# An antibody Fv against a bacterial TNase-like domain

The starting design is an antibody Fv modelled against a loop and neighbouring helices of a bacterial TNase-like domain-containing protein.

Target: MYEYNAFVNGVYDGDTITVDIDLGFGVFMKNQKIRLFGINTPEIRGEERNLGLISRDILRKWILEKNIIIHTQKDQKGKYGRWLGTIIIKDESGISHNINEKLLNEGYANPYLE

Starting design: VH: QVQLKQSDAELVKPGASVKISCKASGYTRIPYNFHWVKQKPEQGLDWIGYIASYAGEAKYNEKFKDKVTLTADKSSSTASMHLNSLTSEDSAVYFCKRVAARLTYWGQGTTLTVSS VL: DILMTQSHKFMSTSVGDRVSITCKASQDVDTDLAWYQQKPGRSPKVLIYSASNRYTGVPDRFTGSGSGTDFTLTISNVQSEDLTDYFCQQAYDEPFTFGVGTKLELK

Here is the predicted structure of the unmutated complex.
């Protein structure tokens, strides 16, 4: 598990985001797709669209276009292209918030069931 | 299928109203939609509408909007479908289903018979 | 409303055969399509979601394909328990309409 500073440049749904990861030494890994570890949110298409848009919009409010700390790990079931992440953000008071847990605790996500 | 129990079959007279309930069990922290589907014998399925598991506005298929009222009770995790002014055309099996992420669970169905 | 058309109401097959059931949407529904199996007196059971993704516990002999307007459920090596009804449903736009169904029968 690795920890990085990152910038959130996209939120596709309540558990999938796009980030620019700061690797240090002025090197950035741009446009990395991150799946939020340990949670599921409603789909933004189909029969649960109304609920998926709610989860997406709240996540956008919390992290879109903000600097975050991301704890990454490789999706062992995926072969290519996607990392699992835990999102940490500091509020204006300097208090750190685990966004994955916040989504769960506030009723925007379920624990991962699959 | 393990998580949805529907109310028992109903035999009712034309002109009456009926309530069909759907109780979700098991743990969840997120809202999910209760969708309702009508199936007449030997026929296809008609989507009736949905209501969120926490109190919210329901969405209806236009063809059912004057027949059906959907409600939900957050404290009991129960969605209900109220059908009014029953006719023989309303005789059918009615299903609720829960849709959450890629998980779809169906209730066992409730048979409504409107005897003429 | 989006009309879902299953052109064959009945199809005859034999155990061990390969059969394909089709579903056509009246407009582009992307991949927002599900396939259901329903046995007499039972609730529908989801086989395929998002056009091609097999639901948990569904045997590998069930395969979904297509996008846009033309969709196919293929059953390879048909088993006797597969001789029942199959419905498609679009989940692209409300009302989320179903096909009228295809009944798979023993030849």
């Amino acid at each position: 598990m690795y920890e990085y500073n990152a910038f959130v440049n996209g939120v596709y749904d309540g558990d999938t985001i796009t980030v620019d990861i700061d690797l240090g030494f002025g090197v950035f890994m741009k446009n990395q797709k991150i799946r939020l570890f340990g949670i599921n949110t409603p789909e933004i298409r189909g029969e649960e669209r109304n609920l998926g848009l709610i989860s997406r919009d709240i996540l956008r409010k919390w992290i879109l276009e903000k600097n975050i700390i991301i704890h990454t790990q490789k999706d062992q079931k995926g072969k290519y292209g996607r990392w699992l992440g835990t999102i940490i953000i500091k509020d204006e008071s300097g208090i750190s918030h685990n966004i994955n847990e916040k989504l769960l605790n506030e009723g925007y996500a379920n624990p991962y069931l699959e | 299928q393990v998580q949805l129990k529907q109310s028992d079959a109903e035999l009712v007279k034309p002109g009456a109203s009926v309530k069909i309930s759907c109780k979700a069990s098991g743990y969840t922290r997120i809202p999910y939609n209760f969708h309702w589907v009508k199936q007449k014998p030997e026929q296809g399925l008609d989507w009736i509408g949905y209501i969120a598991s926490y109190a919210g506005e329901a969405k209806y298929n236009e063809k059912f909007k004057d027949k059906v009222t959907l409600t939900a009770d957050k404290s009991s995790s129960t969605a209900s479908m109220h059908l009014n002014s029953l006719t023989s055309e309303d005789s059918a099996v009615y299903f609720c289903k829960r849709v959450a992420a890629r998980l779809t669970y169906w209730g066992q169905g409730t048979t409504l018979t409107v005897s003429s | 409303d989006i009309l879902m058309t299953q052109s064959h109401k009945f199809m005859s097959t034999s155990v061990g055969d390969r059969v394909s059931i089709t579903c056509k949407a009246s407009q582009d529904v992307d991949t927002d399509l599900a396939w259901y199996q329903q046995k007499p007196g039972r609730s529908p059971k989801v086989l395929i979601y998002s056009a091609s993704n097999r639901y948990t516990g569904v045997p590998d002999r069930f395969t979904g394909s297509g996008s846009g307007t033309d969709f196919t459920l293929t059953i390879s090596n048909v088993q006797s328990e597969d001789l029942t009804d199959y419905f498609c449903q679009q989940a692209y736009d409300e009302p989320f309409t179903f096909g009228v169904g295809t009944k798979l029968e023993l030849k």

Numbering is sequential along each chain. Antibody residues are marked heavy or light; the rest belong to the target. Every structure here is predicted, and every verdict on binding is computed from those structures rather than measured.

Heavy N33, H35 and K97 and light F96 gather around target E47. Heavy I30 lies against P42 and G107 through N110, while light D30 and D32 form salt bridges with R45. Each mutant is compared with the parent sequence, the best design so far.

## Heavy L103F, light Y92K and light F96I

Q: Heavy L103 packs against L113, light Y92 makes a backbone hydrogen bond to R49, and light F96 rests on E47. Do these mutations impair predicted binding?

A: No, it is roughly preserved, and the parent stays. Light I96 still meets E47, but the other two positions lose contact and light D30 loses its salt bridge. Those interactions appear dispensable here.

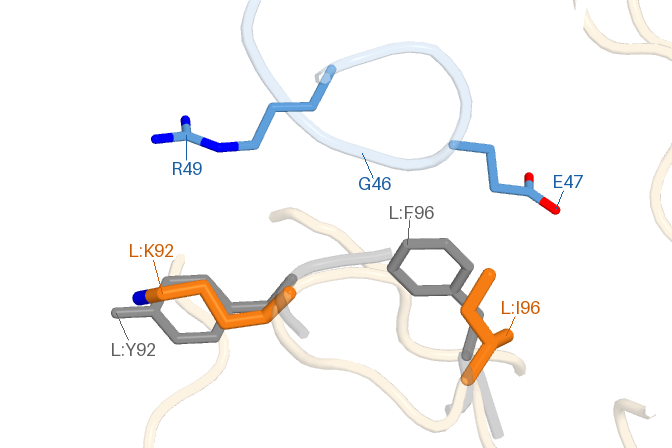
Light F96I and Y92K near target G46, E47 and R49, with old side chains gray, new ones orange and the target blue. Only one of the repeated predictions is pictured each time, with dashes for its possible hydrogen bonds; the discussion ignores those that don't recur across predictions.

## Heavy N33Q

Q: Heavy N33, in CDR-H1, hydrogen-bonds to N50 and the E47 backbone and packs against L51. If the parent acquires N33Q, which way would predicted binding move?

A: Downward, and no reliable pose emerges. Glutamine keeps the amide but adds a carbon, perhaps overshooting both partners.

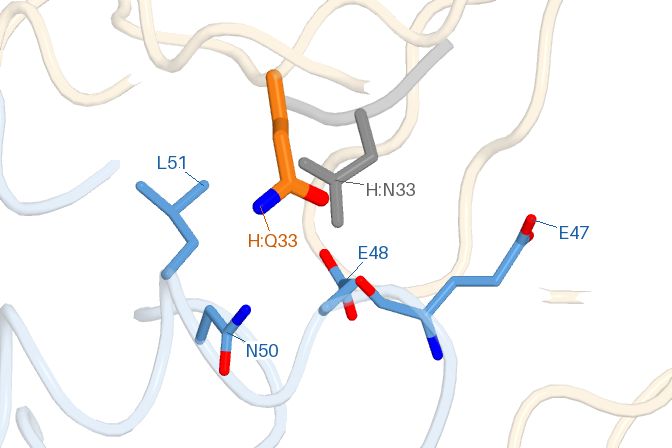
Heavy N33Q beside target E47, E48, N50 and L51.

## Heavy Y32F and N33R

Q: Heavy Y32 grazes L51, next to the hydrogen-bonding heavy N33. In which direction do Y32F and N33R push predicted binding?

A: Sharply downward, again without a dependable pose. Arginine may be too long for a site that also rejects glutamine, though Y32F could contribute.

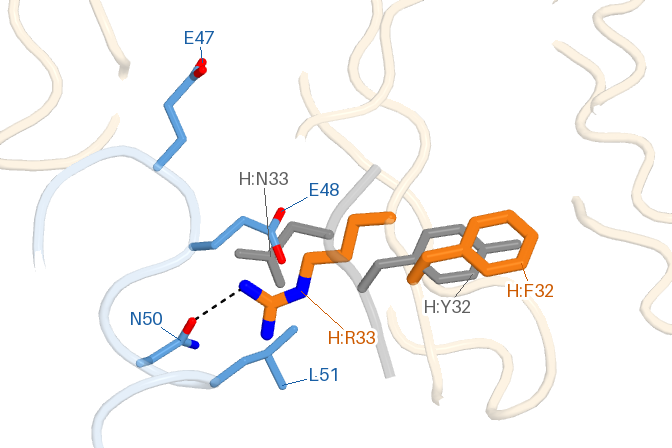
Heavy Y32F and N33R near target E47, N50 and L51.

## Heavy I30E

Q: Heavy I30 covers P42 and G107 through N110. What would you expect glutamate there to do to binding?

A: Probably little; the parent stays. Heavy E30 keeps only N110, and heavy R29 loses its backbone hydrogen bond to that residue. New packing of heavy P31 on P42 and light A91 on G46 may compensate.

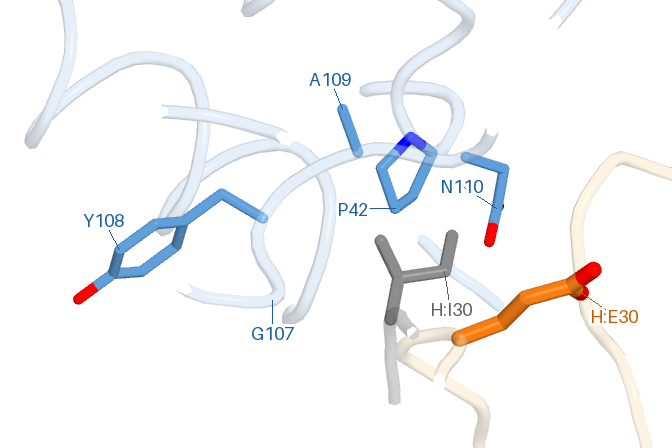
Heavy I30E against target P42 and G107 through N110.

## Heavy I30S, K97I and A100F

Q: Heavy I30 packs broadly, heavy K97 pairs with E47, and heavy A100 brushes E48. Is predicted binding impaired by mutating all three?

A: Yes, severely, and the model cannot place the antibody with confidence. Losing the salt bridge is a plausible cause, but so is lost packing or a crowding phenylalanine.

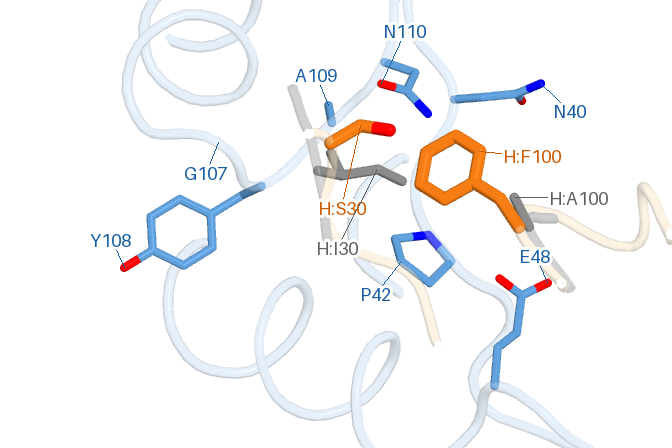
Heavy I30S and A100F laid onto the parent's pose, near target P42, E48 and N110.

## Heavy R29K and P31I

Q: Heavy R29 makes a backbone hydrogen bond to N110, and heavy P31 skims L51 and G107. Suppose the parent acquires R29K and P31I: where would predicted binding go?

A: Upward, and this becomes the parent sequence. Heavy K29 only brushes L104, N105 and G107. Heavy I31 packs against the helix residues L51 and I54 and forms a backbone-to-backbone hydrogen bond with G107. Isoleucine offers a branched hydrophobic side chain and the backbone NH that proline lacks, which may explain the gain, though neither mutation is tested alone.

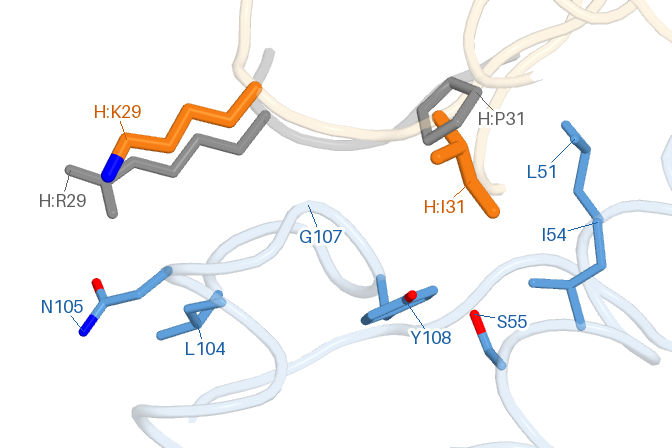
Heavy R29K and P31I near target L51, I54, N105 and G107.

## Heavy A100S, light T31I and light E94L

Q: Heavy A100, light T31 and light E94 lightly touch E48, R45 and R49, respectively. Which way do these mutations push predicted binding?

A: Upward, and all three carry forward. Light I31 packs against R45, heavy S100 makes only glancing contacts, and light L94 has no lasting partner. Covering the arginine's nonpolar stem may help, but the credit cannot be divided.

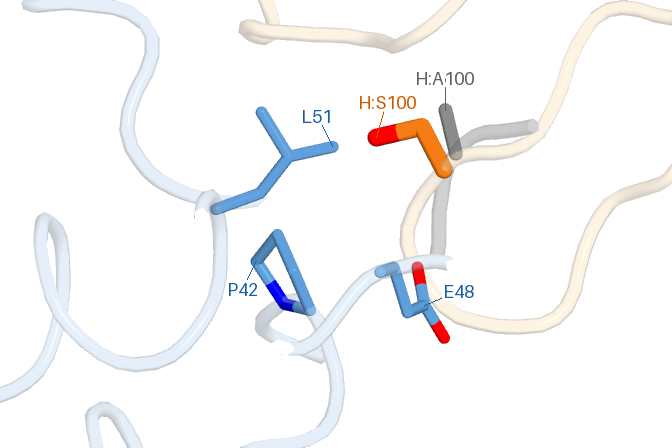
Heavy A100S near target P42, E48 and L51.

## Light A91N

Q: Light A91, in CDR-L3, now sits against G46. What, if anything, would you expect asparagine to do to binding strength?

A: Probably nothing, so the parent stays. Light N91 reaches E47 as well as G46, with no evident benefit.

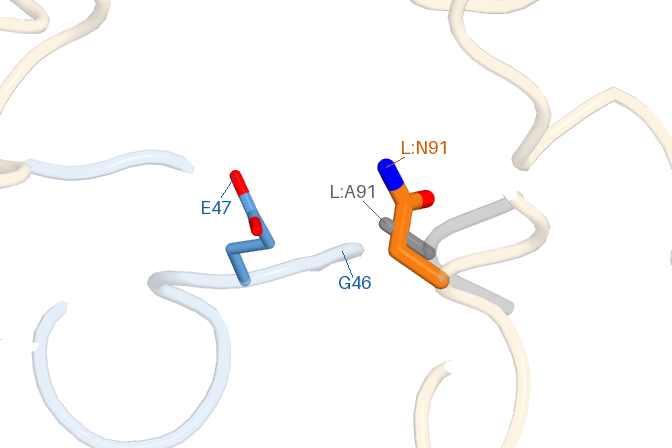
Light A91N beside target G46 and E47.

## Heavy I31T, heavy L103G and light D32V

Q: Heavy I31 holds L51, I54 and G107, heavy L103 now grazes N110, and light D32 pairs with R45. Do these replacements impair predicted binding?

A: Yes, greatly, leaving no trustworthy pose. Threonine offers less hydrophobic surface, valine cannot form a salt bridge, and glycine may loosen CDR-H3. Any of these could be responsible.

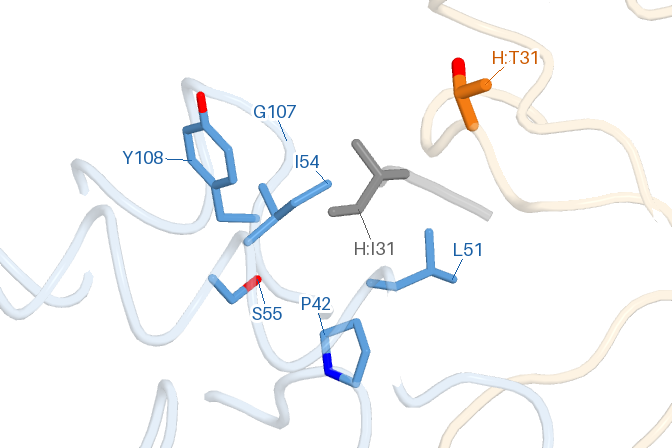
Heavy I31T laid onto the parent's pose, near target L51, I54 and G107.

## Heavy A52Q and A101K

Q: Heavy A52 brushes N50, while heavy A101 packs against N40 and T41 and makes a backbone hydrogen bond to E48. With A52Q and A101K, where would predicted binding move?

A: Downward. Heavy Q52 reaches L51, and heavy K101 keeps the backbone bond and gains a salt bridge to E43. Heavy I31 and V99 add contacts too, but heavy I30 loses P42, Y108 and A109. The longer side chains may shift the fit at a net cost.

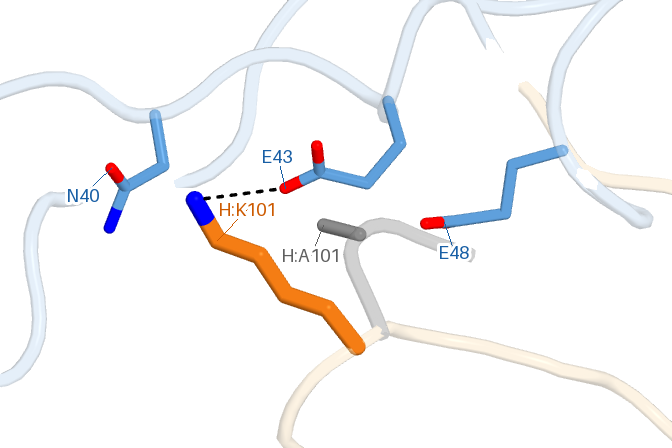
Heavy A101K near target N40, E43 and E48, with the parent laid onto the mutant's pose.

## Heavy S53N

Q: Heavy S53, in CDR-H2, has no consistent contact with the target. In which direction does S53N push predicted binding?

A: Upward, giving a new parent sequence. Heavy N53 has no consistent contact either, so contacts do not explain the gain.

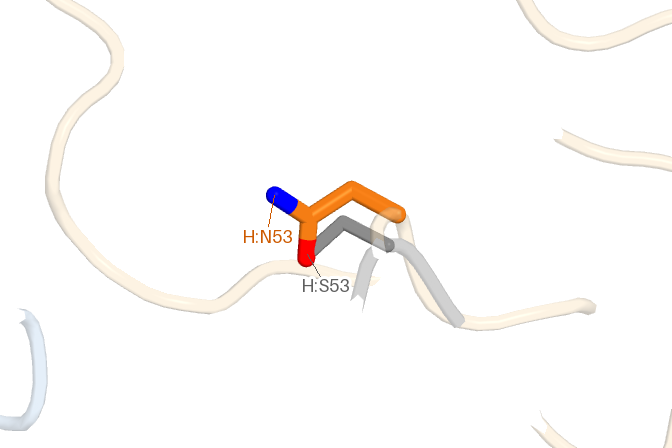
Heavy S53N, with no target residue close enough to be drawn.

## Light A91S

Q: Light A91 still rests on G46. What would you expect serine to do to binding?

A: Probably weaken it. Light S91 keeps that contact, and the larger, polar asparagine was tolerated earlier, so neither size nor polarity gives a simple explanation.

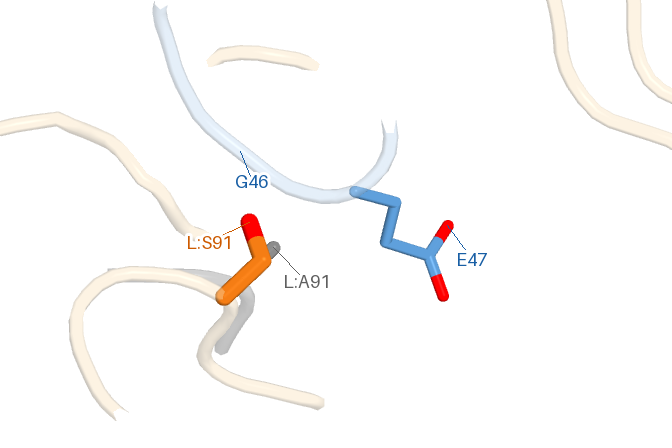
Light A91S beside target G46 and E47.

## Light A91S and D93E

Q: Light A91 touches G46, whereas light D93 has no regular partner. Is predicted binding impaired by A91S with D93E?

A: Yes. Light S91 stays on G46, light E93 finds no partner, and light D32 stops packing against R45. Serine alone was unfavorable, so it may account for the decline.

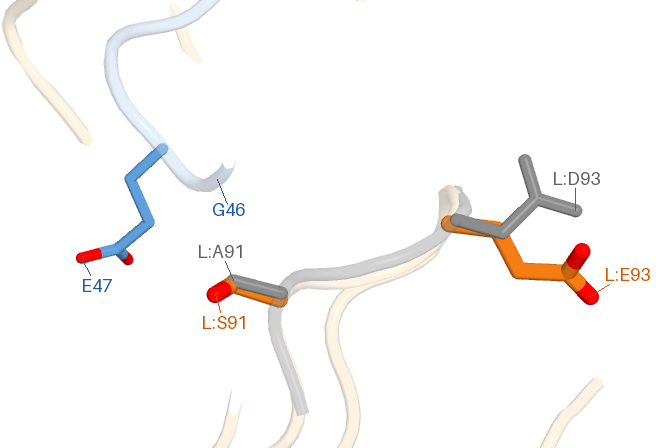
Light A91S and D93E near target G46 and E47.

## Heavy F34M, heavy A52S and light D93E

Q: Of these positions, only heavy A52 meets the target, skimming N50 and L51. If the parent acquires all three mutations, how would predicted binding move?

A: It stays about flat, and the parent is kept. Heavy S52 skims the same residues, the other two remain uninvolved, and heavy Y54 gains packing on Y108. Modest changes at these peripheral positions seem tolerated.

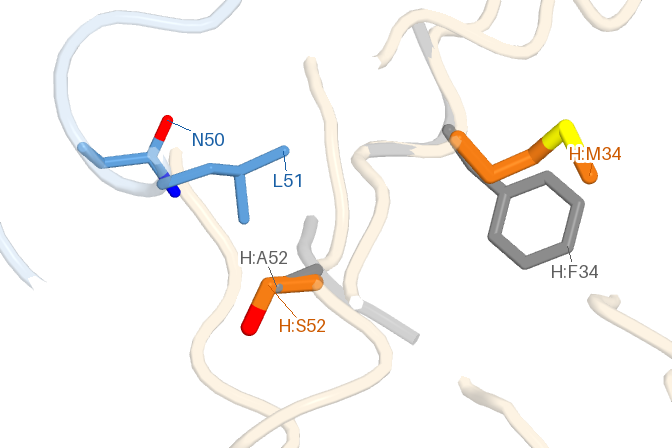
Heavy A52S and F34M near target N50 and L51.

## Heavy H35N

Q: Heavy H35 packs against E47 and hydrogen-bonds to its backbone. Which way does H35N push predicted binding?

A: Downward. Heavy N35 hardly reaches E47, although heavy V99 and light A91 now pack there. Asparagine is probably too short to replace the ring and its hydrogen bond.

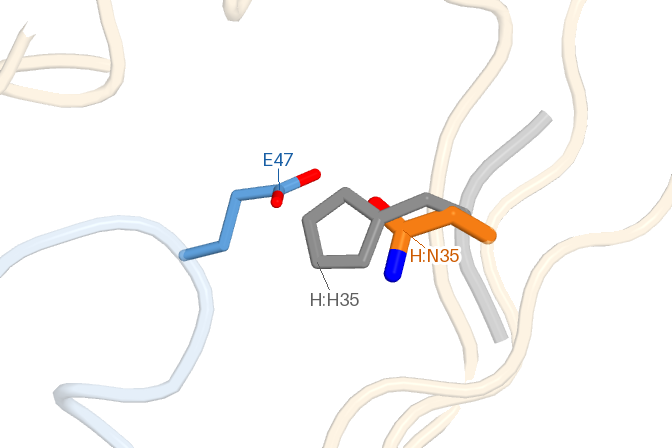
Heavy H35N beside target E47.

## What this target wants

The best design carries heavy R29K, P31I, S53N and A100S with light T31I and E94L. Its interface is confidently modelled, and its predicted binding is far better than the starting design's.

Final design: VH: QVQLKQSDAELVKPGASVKISCKASGYTKIIYNFHWVKQKPEQGLDWIGYIANYAGEAKYNEKFKDKVTLTADKSSSTASMHLNSLTSEDSAVYFCKRVSARLTYWGQGTTLTVSS VL: DILMTQSHKFMSTSVGDRVSITCKASQDVDIDLAWYQQKPGRSPKVLIYSASNRYTGVPDRFTGSGSGTDFTLTISNVQSEDLTDYFCQQAYDLPFTFGVGTKLELK

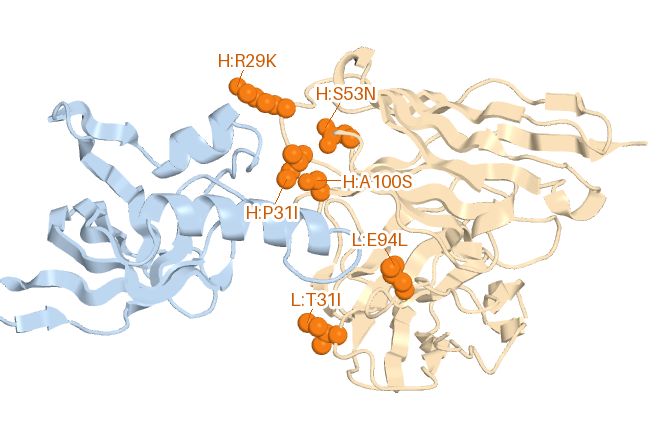
The final complex, with the target pale blue, the antibody pale orange and mutated side chains as orange spheres.

The predictions favor a close polar fit around target E47: short asparagine at heavy 33, histidine at heavy 35 and a positive charge at heavy 97. They favor hydrophobic heavy I31 against L51 and I54, with its backbone bonded to G107, while heavy 30 is more forgiving. Target R45 is met by acidic light D30 and D32 and nonpolar light I31. In CDR-H3, heavy A101 and R102 make backbone hydrogen bonds to E48, and R102 also pairs with E43. Asparagine is preferred to serine at heavy 53, for reasons unknown.

The models argue against lengthening heavy 33, shortening heavy 35 or placing serine at light 91. They also caution against removing the charges at heavy 97 and light 32, though these were only changed in combination. An added contact, even a salt bridge, is no guarantee of better predicted binding.